# Variants of a minibinder against a GNAT family N-acetyltransferase

The target is a GNAT family N-acetyltransferase from Phyllobacteriaceae.

Target sequence: MAHEVVPLTREHLLEWYGEDGKGPTVRGIAGLVDGKLAAVAGFWFSGGTVIAFCSLKDEARPYRHAIHRTALSLLNDAKARHKRIIAMRDKDEKTSEKWLSRLGFKPDDGDVWIWQTSD

Starting binder sequence: MSETARELIAIYREIARDARRERRAEGLSAKISPKLSRKLFQRAMLRALNQGLVVSPKDVAFLMEEAKRMMN

Predicted starting complex, target first:
């Protein structure tokens, strides 16, 4: 029923992936449904490379547009500070290709998509 | 193939082997479904970054190919 979008923490990453992301800088959001972690999205920053990630449980799917809207400001910030962002298209999400394309990403190899600044 | 891609693939293989072993111990199929493959892929990426690896788009593409190969 209720959903909430909050800043992503290393505790969220540990719960979701079993890895806390303590090495790279991480900026992102977590989606909560009825107070329980149901989505993570954001960026890992390592060595000048920016890697986008997004993962949702089924209970978060009705709220994916709200999650994506909140993550968009983080994406625009990342584009302003970095030359290249790597994203992985989710084949199970029908609109992911159109979404990534509208955001300026181009396919590189299969489900790997890249946004790159022109300068 | 770069050294980074080889390390990334090795991390993924370890994670996938552990997942298969865990599933077999629970009496489940050891097949890696598309949903599981994506989760293991992201876990491998995060572990690699935690170890200080700097990955390129080519390295990610090699990992995607390995993840596809291991889905069966």
């Amino acid at each position: 029923m209720a959903h909430e979008v909050v800043p992503l923490t290393r505790e969220h990453l540990l719960e979701w992936y079993g890895e806390d992301g303590k090495g790279p800088t991480v900026r992102g959001i977590a989606g909560l449904v009825d107070g329980k972690l149901a989505a993570v999205a954001g960026f890992w920053f390592s060595g000048g490379t920016v890697i986008a990630f997004c993962s949702l449980k089924d209970e978060a799917r009705p709220y994916r547009h709200a999650i994506h809207r909140t993550a968009l400001s983080l994406l625009n910030d990342a584009k302003a500070r970095h030359k290249r962002i790597i994203a992985m298209r989710d084949k199970d999400e029908k609109t992911s290709e159109k979404w990534l394309s509208r955001l300026g990403f181009k396919p590189d190899d299969g489900d790997v998509w890249i946004w790159q600044t022109s300068d | 193939m770069s050294e980074t891609a080889r390390e990334l693939i090795a991390i993924y293989r370890e994670i996938a082997r552990d997942a298969r072993r865990e599933r077999r111990a629970e009496g489940l199929s050891a097949k890696i479904s598309p949903k599981l493959s994506r989760k293991l892929f992201q876990r491998a990426m995060l572990r690699a970054l935690n170890q200080g690896l700097v990955v390129s788009p080519k390295d990610v593409a090699f990992l995607m190919e390995e993840a596809k190969r291991m889905m069966n």

All structures and outcomes here are computed, so each verdict reflects a predicted interface score and not a measured affinity.

1. In the starting design, the first parent, R47 on binder helix 2 forms a salt bridge with target E19. What does R47K do? Predicted binding is unchanged, and the parent is kept. Lysine still lies against E19 but forms no salt bridge, which suggests that this particular charge pair contributes little.

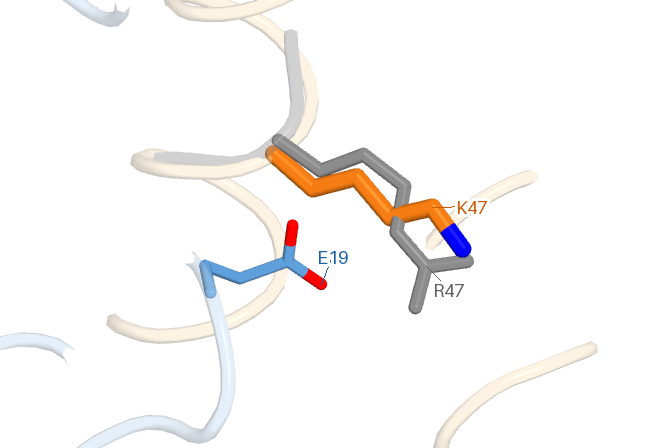
R47K beside target E19, with the old side chain in gray, the new one in orange and the target residue in blue. Only one of the repeated predictions is pictured each time, with dashes for its possible hydrogen bonds; the description keeps to bonds found in a majority of the models.

2. V60, on binder helix 3, rests against target M88 and V112. How does V60K fare? It underperforms in silico by a wide margin and is dropped. The binder can no longer be placed reliably on the target. A long, charged side chain is probably a poor match for the nonpolar spot that compact valine fills.

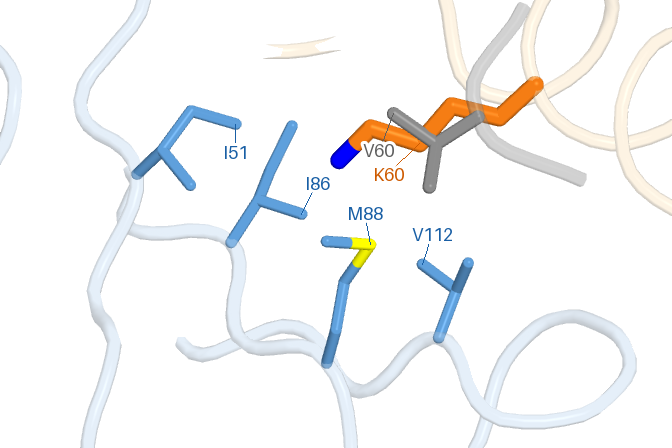
V60K with target I51, I86, M88 and V112.

3. K35, on binder helix 2, pairs with the negative charge of target D58. Does K35N matter? The variant is level with the parent by the score, and K35 stays. Asparagine finds no lasting partner, and binder R38 loses its packing against target D90. Neither that contact nor the D58 salt bridge appears essential.

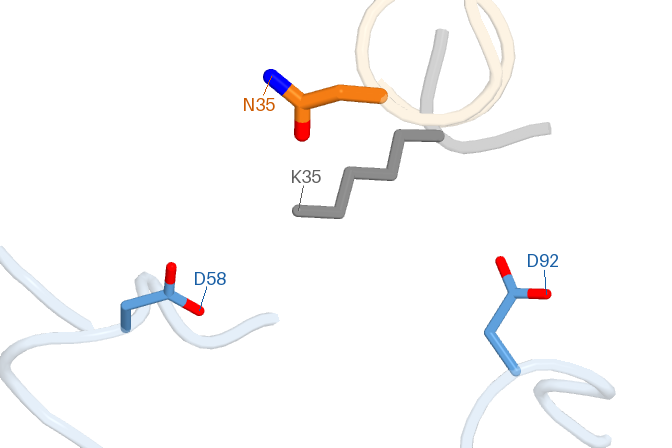
K35N with target D58 and D92.

4. Binder L46 on helix 2 nestles among target Y17, E19, P24 and W44, while binder A61 on helix 3 touches target D109. What follows from L46S with A61M? The pair is computed to be strongly unfavorable and is discarded. No dependable model of the complex emerges. Small, polar serine may leave a largely nonpolar patch uncovered, or methionine may crowd D109, but the two effects cannot be separated.

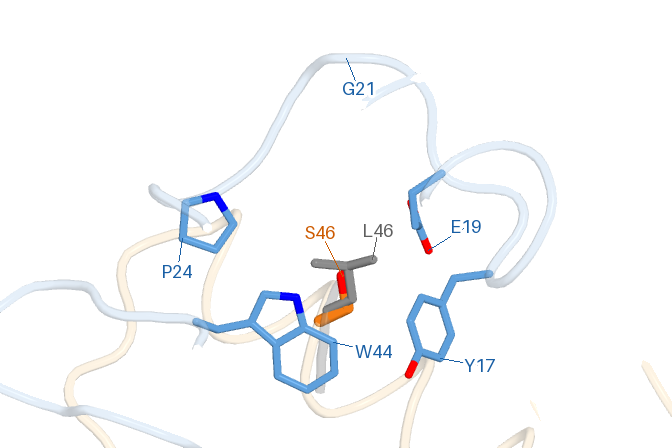
L46S with target Y17, E19, G21, P24 and W44.

5. On binder helix 2, Q42 hydrogen-bonds to target Y17 and R43 to its backbone. Both lean on that tyrosine, and R43 also touches target E19. How do Q42V and R43I perform together? Predicted binding is reduced, so the parent stands. The binder's placement becomes uncertain. Neither new side chain can form hydrogen bonds, and their beta-branching may suit the helix less well, though neither mutation can be blamed individually.

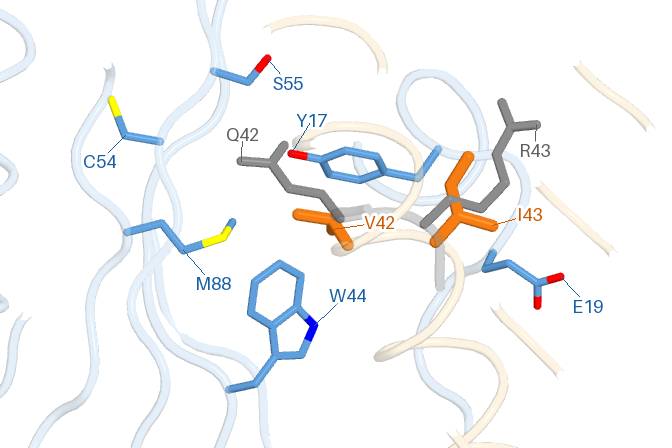
Q42V and R43I with target Y17, E19, W44, C54, S55 and M88.

6. M45, on binder helix 2, lies against target W44 and I51. What is the effect of M45L? The variant is far superior by the score and becomes the parent. Leucine keeps both partners and adds target M88. Elsewhere, binder R38 and K39 gain hydrogen bonds to the backbones of target M88 and W16, respectively, and binder K68 is no longer near the like charge of target K91. The branched, less flexible leucine may fit this hydrophobic surface more snugly and help seat the whole helix.

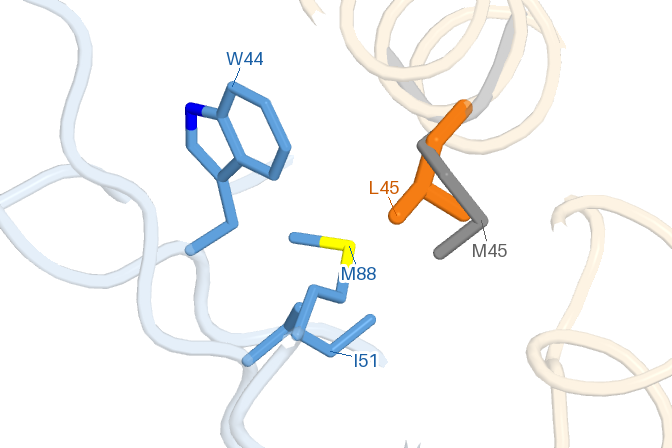
M45L with target W44, I51 and M88.

7. In the new parent, binder V60 still meets target M88 and V112. What happens with V60M? Predicted binding is sharply reduced, and valine is retained. Methionine touches target I51, I86 and M88 but leaves V112. Binder R38 gains a salt bridge with target D92 while losing its bond to the M88 backbone, binder L45 parts from M88, and binder V55 loses its backbone hydrogen bond to target T49. Since lysine also does badly here, the likely lesson is that a long side chain disturbs the fit even without a charge.

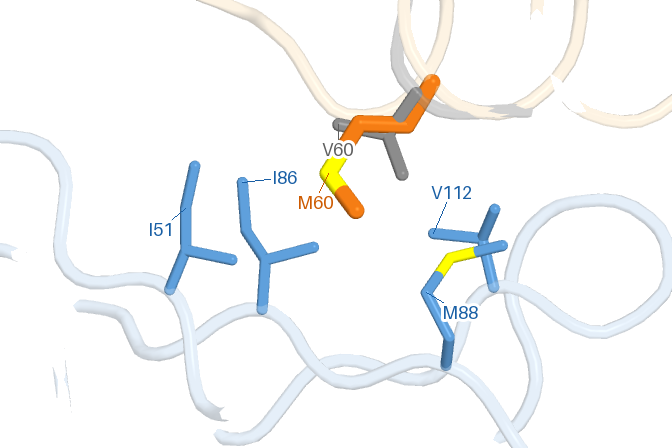
V60M with target I51, I86, M88 and V112.

8. On binder helix 2, R38 hydrogen-bonds to the backbone of target M88 and forms a salt bridge with target D90, while R43 touches target Y17 and bonds to its backbone. Where do R38F and R43K leave the design? The variant ties with the parent in silico and is not adopted. Phenylalanine trades the polar links for packing along target M88, R89 and D90. Lysine keeps the Y17 contacts and adds a salt bridge to target E19, while binder K68 again approaches target K91. Gains and losses may be cancelling.

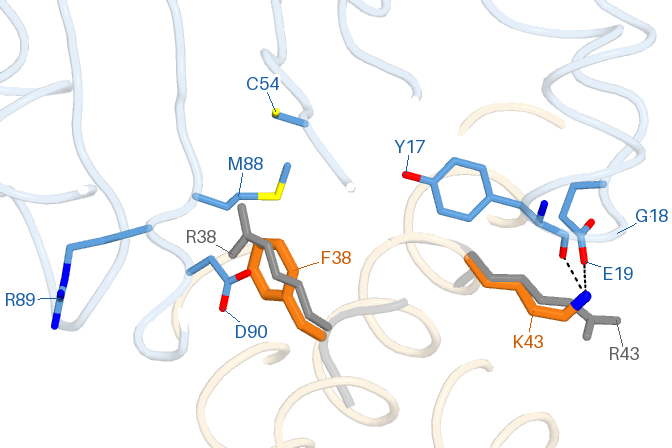
R38F and R43K with target Y17, G18, E19, C54, M88, R89 and D90.

9. Binder R43 thus remains against target Y17, bonded to its backbone. What does R43K do alone? It outperforms the parent in silico and is carried forward. Lysine preserves both Y17 interactions and forms a salt bridge with target E19, which may account for the gain. The comparison also suggests that R38F offsets this benefit in the previous variant.

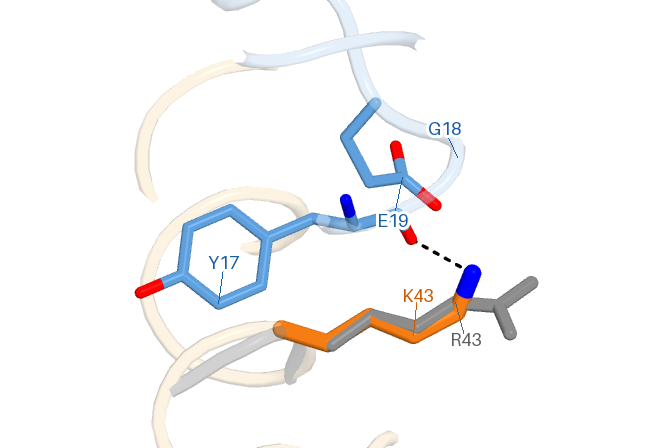
R43K with target Y17, G18 and E19.

10. M64, on binder helix 3, contacts target M88 and D111. How does M64H compare? It is inferior by the score, and methionine stays. Histidine reaches the same two residues, but binder L45 and V60 both lose touch with M88. A rigid, more polar ring seems to unsettle the hydrophobic cluster around that target methionine.

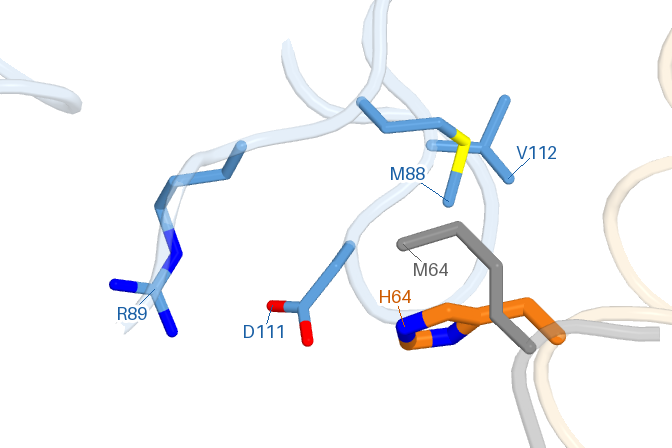
M64H with target M88, R89, D111 and V112.

11. L53, in the binder loop between helices 2 and 3, only grazes target S46. What comes of L53N? The mutation is computed to be neutral and is not kept. Asparagine is just as peripheral, which probably explains the tolerance. The salt bridge from binder K43 to target E19 also disappears without evident cost, so that bridge may not fully explain the earlier gain from R43K.

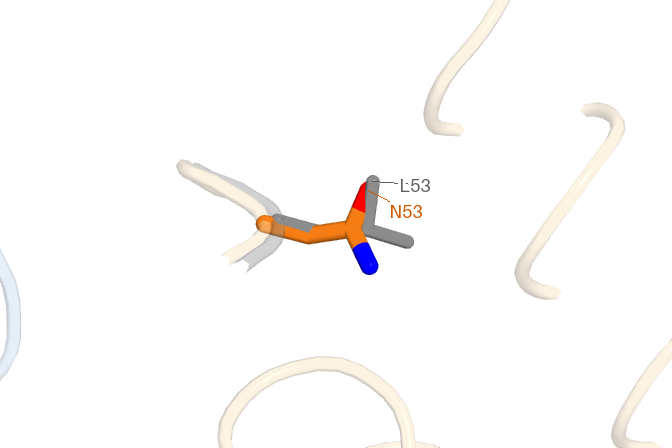
L53N, with no target residue near enough to be drawn.

12. Binder F41 on helix 2 sits against target M88, and binder V55 in the loop makes a backbone hydrogen bond to target T49. What is the result of F41M with V55I? Predicted binding is improved, and both mutations enter the parent. Each new residue keeps its predecessor's contact. Binder L49 now reaches T49, while binder K68 loses a salt bridge with target D111. Subtly better packing is possible, but the contacts do not clearly explain the gain, and neither mutation can take sole credit.

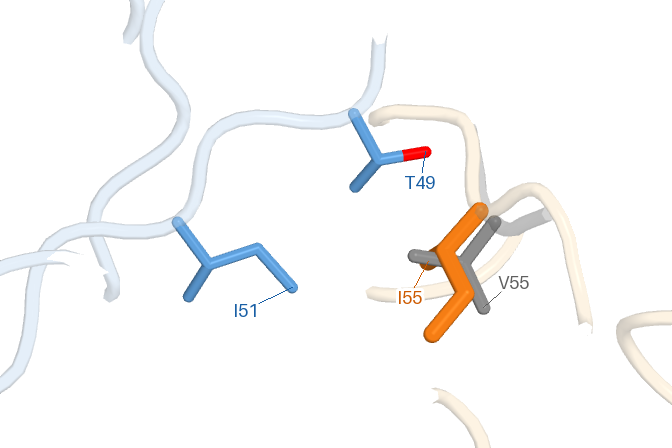
V55I with target T49 and I51.

13. Binder K43 now lies against target Y17 and E19, bonding to the backbone of the first and forming a salt bridge with the second. What does the reversal K43R do? The score puts the two designs about even, so lysine remains. Arginine makes all the same contacts, this time including the salt bridge, and binder I55 picks up target I51. Lysine's earlier advantage apparently depends on the surrounding sequence.

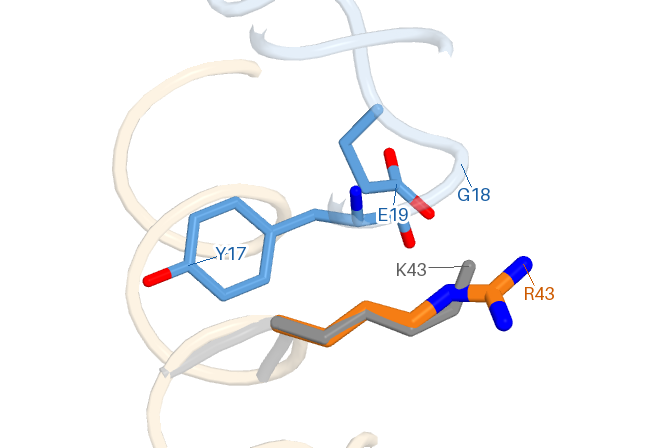
K43R with target Y17, G18 and E19.

14. K39, on binder helix 2, runs alongside target W16 and Y17 and hydrogen-bonds to the W16 backbone. How does the design respond to K39T? Predicted binding is essentially unchanged, and the parent carries on. The shorter threonine touches only Y17, which implies that the W16 contacts are dispensable.

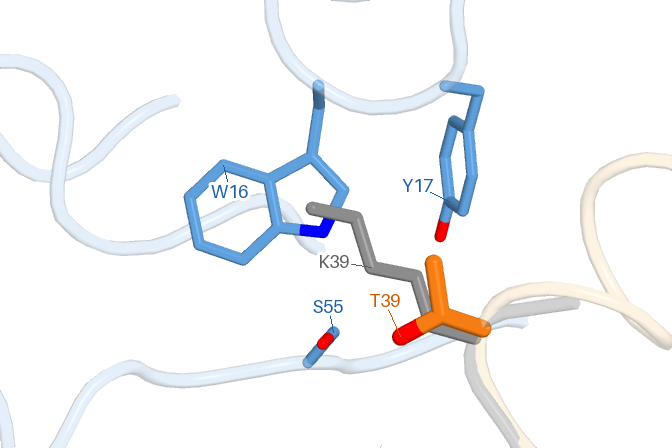
K39T with target W16, Y17 and S55.

15. Binder L46 is surrounded by target Y17, E19, G21, P24 and W44. What does L46F bring? The mutation is computed to be unfavorable, and leucine is kept. The ring retains E19, P24 and W44 but exchanges Y17 and G21 for target L13 and G23. Binder L49 and N50 gain some packing, yet binder Q42 and N50 lose hydrogen bonds to the backbones of target C54 and K22, respectively, and binder R47 no longer rests on E19. The extra bulk probably nudges helix 2 out of its preferred position.

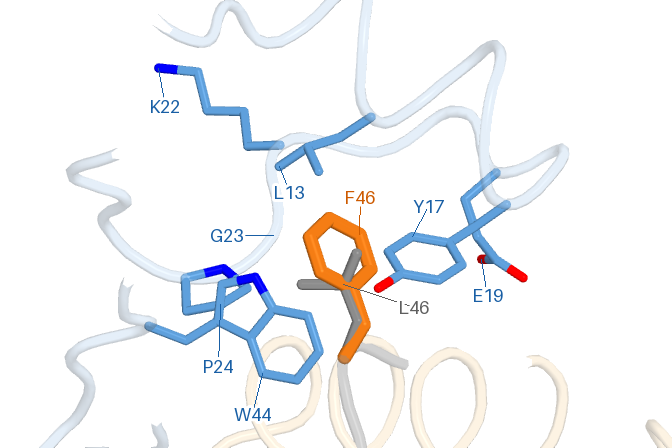
L46F with target L13, Y17, E19, K22, G23, P24 and W44.

16. Binder K39 still contacts target W16 and Y17, and V54 in the binder loop brushes target G47 and T49. Do K39R and V54S shift the balance? The variant performs like the parent in silico, and neither mutation is taken up. Arginine stays against both aromatic residues without the W16 backbone bond, serine makes the same faint contacts as valine, and binder I55 gains target I51. Both positions look tolerant, although opposing effects could be hidden.

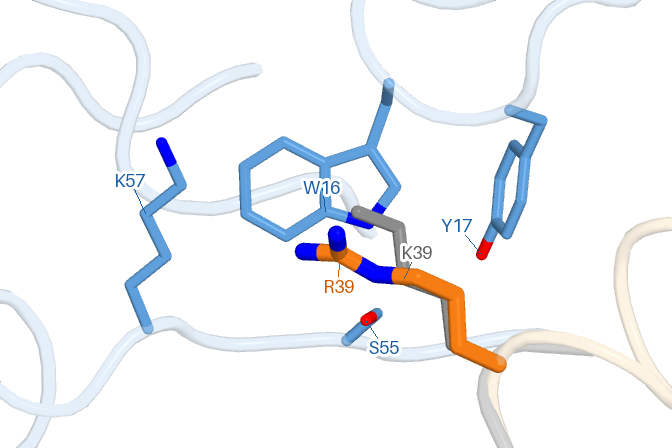
K39R with target W16, Y17, S55 and K57.

17. Binder K35 retains its salt bridge with target D58. How does K35R rank? It is about equal by the score, leaving the parent in place. Arginine keeps the bridge but comes near the positive charge of target R61. Binder R38 gains a hydrogen bond to the backbone of target C54, and binder I55 touches target I51. With asparagine also neutral, position 35 seems to have little influence.

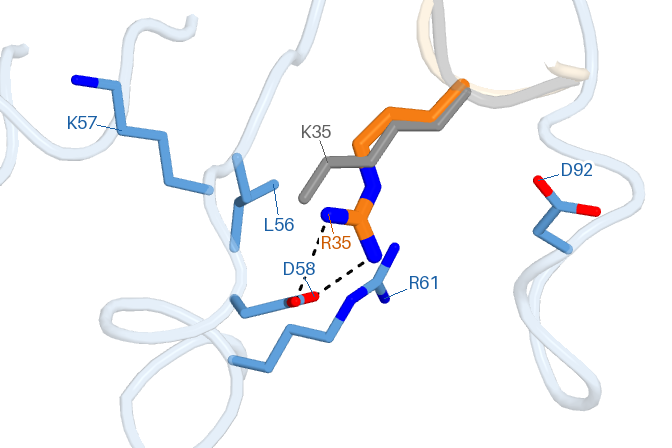
K35R with target L56, K57, D58, R61 and D92.

The best design overall is variant 12, which carries F41M, R43K, M45L and V55I. It far outperforms the starting design in silico, and its interface is predicted with confidence.

Final binder sequence: MSETARELIAIYREIARDARRERRAEGLSAKISPKLSRKLMQKALLRALNQGLVISPKDVAFLMEEAKRMMN

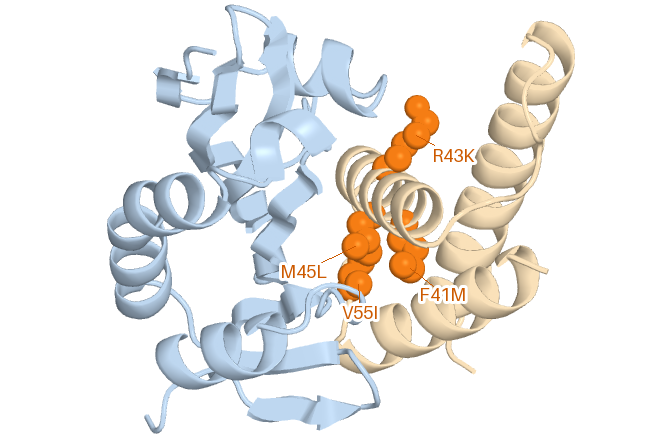
The whole final complex, with the target in pale blue, the binder in pale orange and the side chains that differ from the start as orange spheres.

Against this target, the predictions favor nonpolar side chains of closely matched size over target P24, W44, I51, I86, M88 and V112. On the binder, that means leucine at 45, which gives the largest gain, leucine at 46, compact valine at 60 and methionine at 64. Binder M41 and I55 are favored as a pair, while L49 and P57 extend the modelled contact surface but are not varied.

Around this core, the predictions favor polar binder residues that engage target Y17 and E19: glutamine at 42, tested only alongside 43, and lysine at 43, where arginine does as well in the final background. Binder positions 35, 39, 47, 53 and 54 tolerate the mutations tried. The changes to avoid, by these predictions, are a long side chain at 60, phenylalanine at 46, histidine at 64, and the combinations L46S with A61M and Q42V with R43I.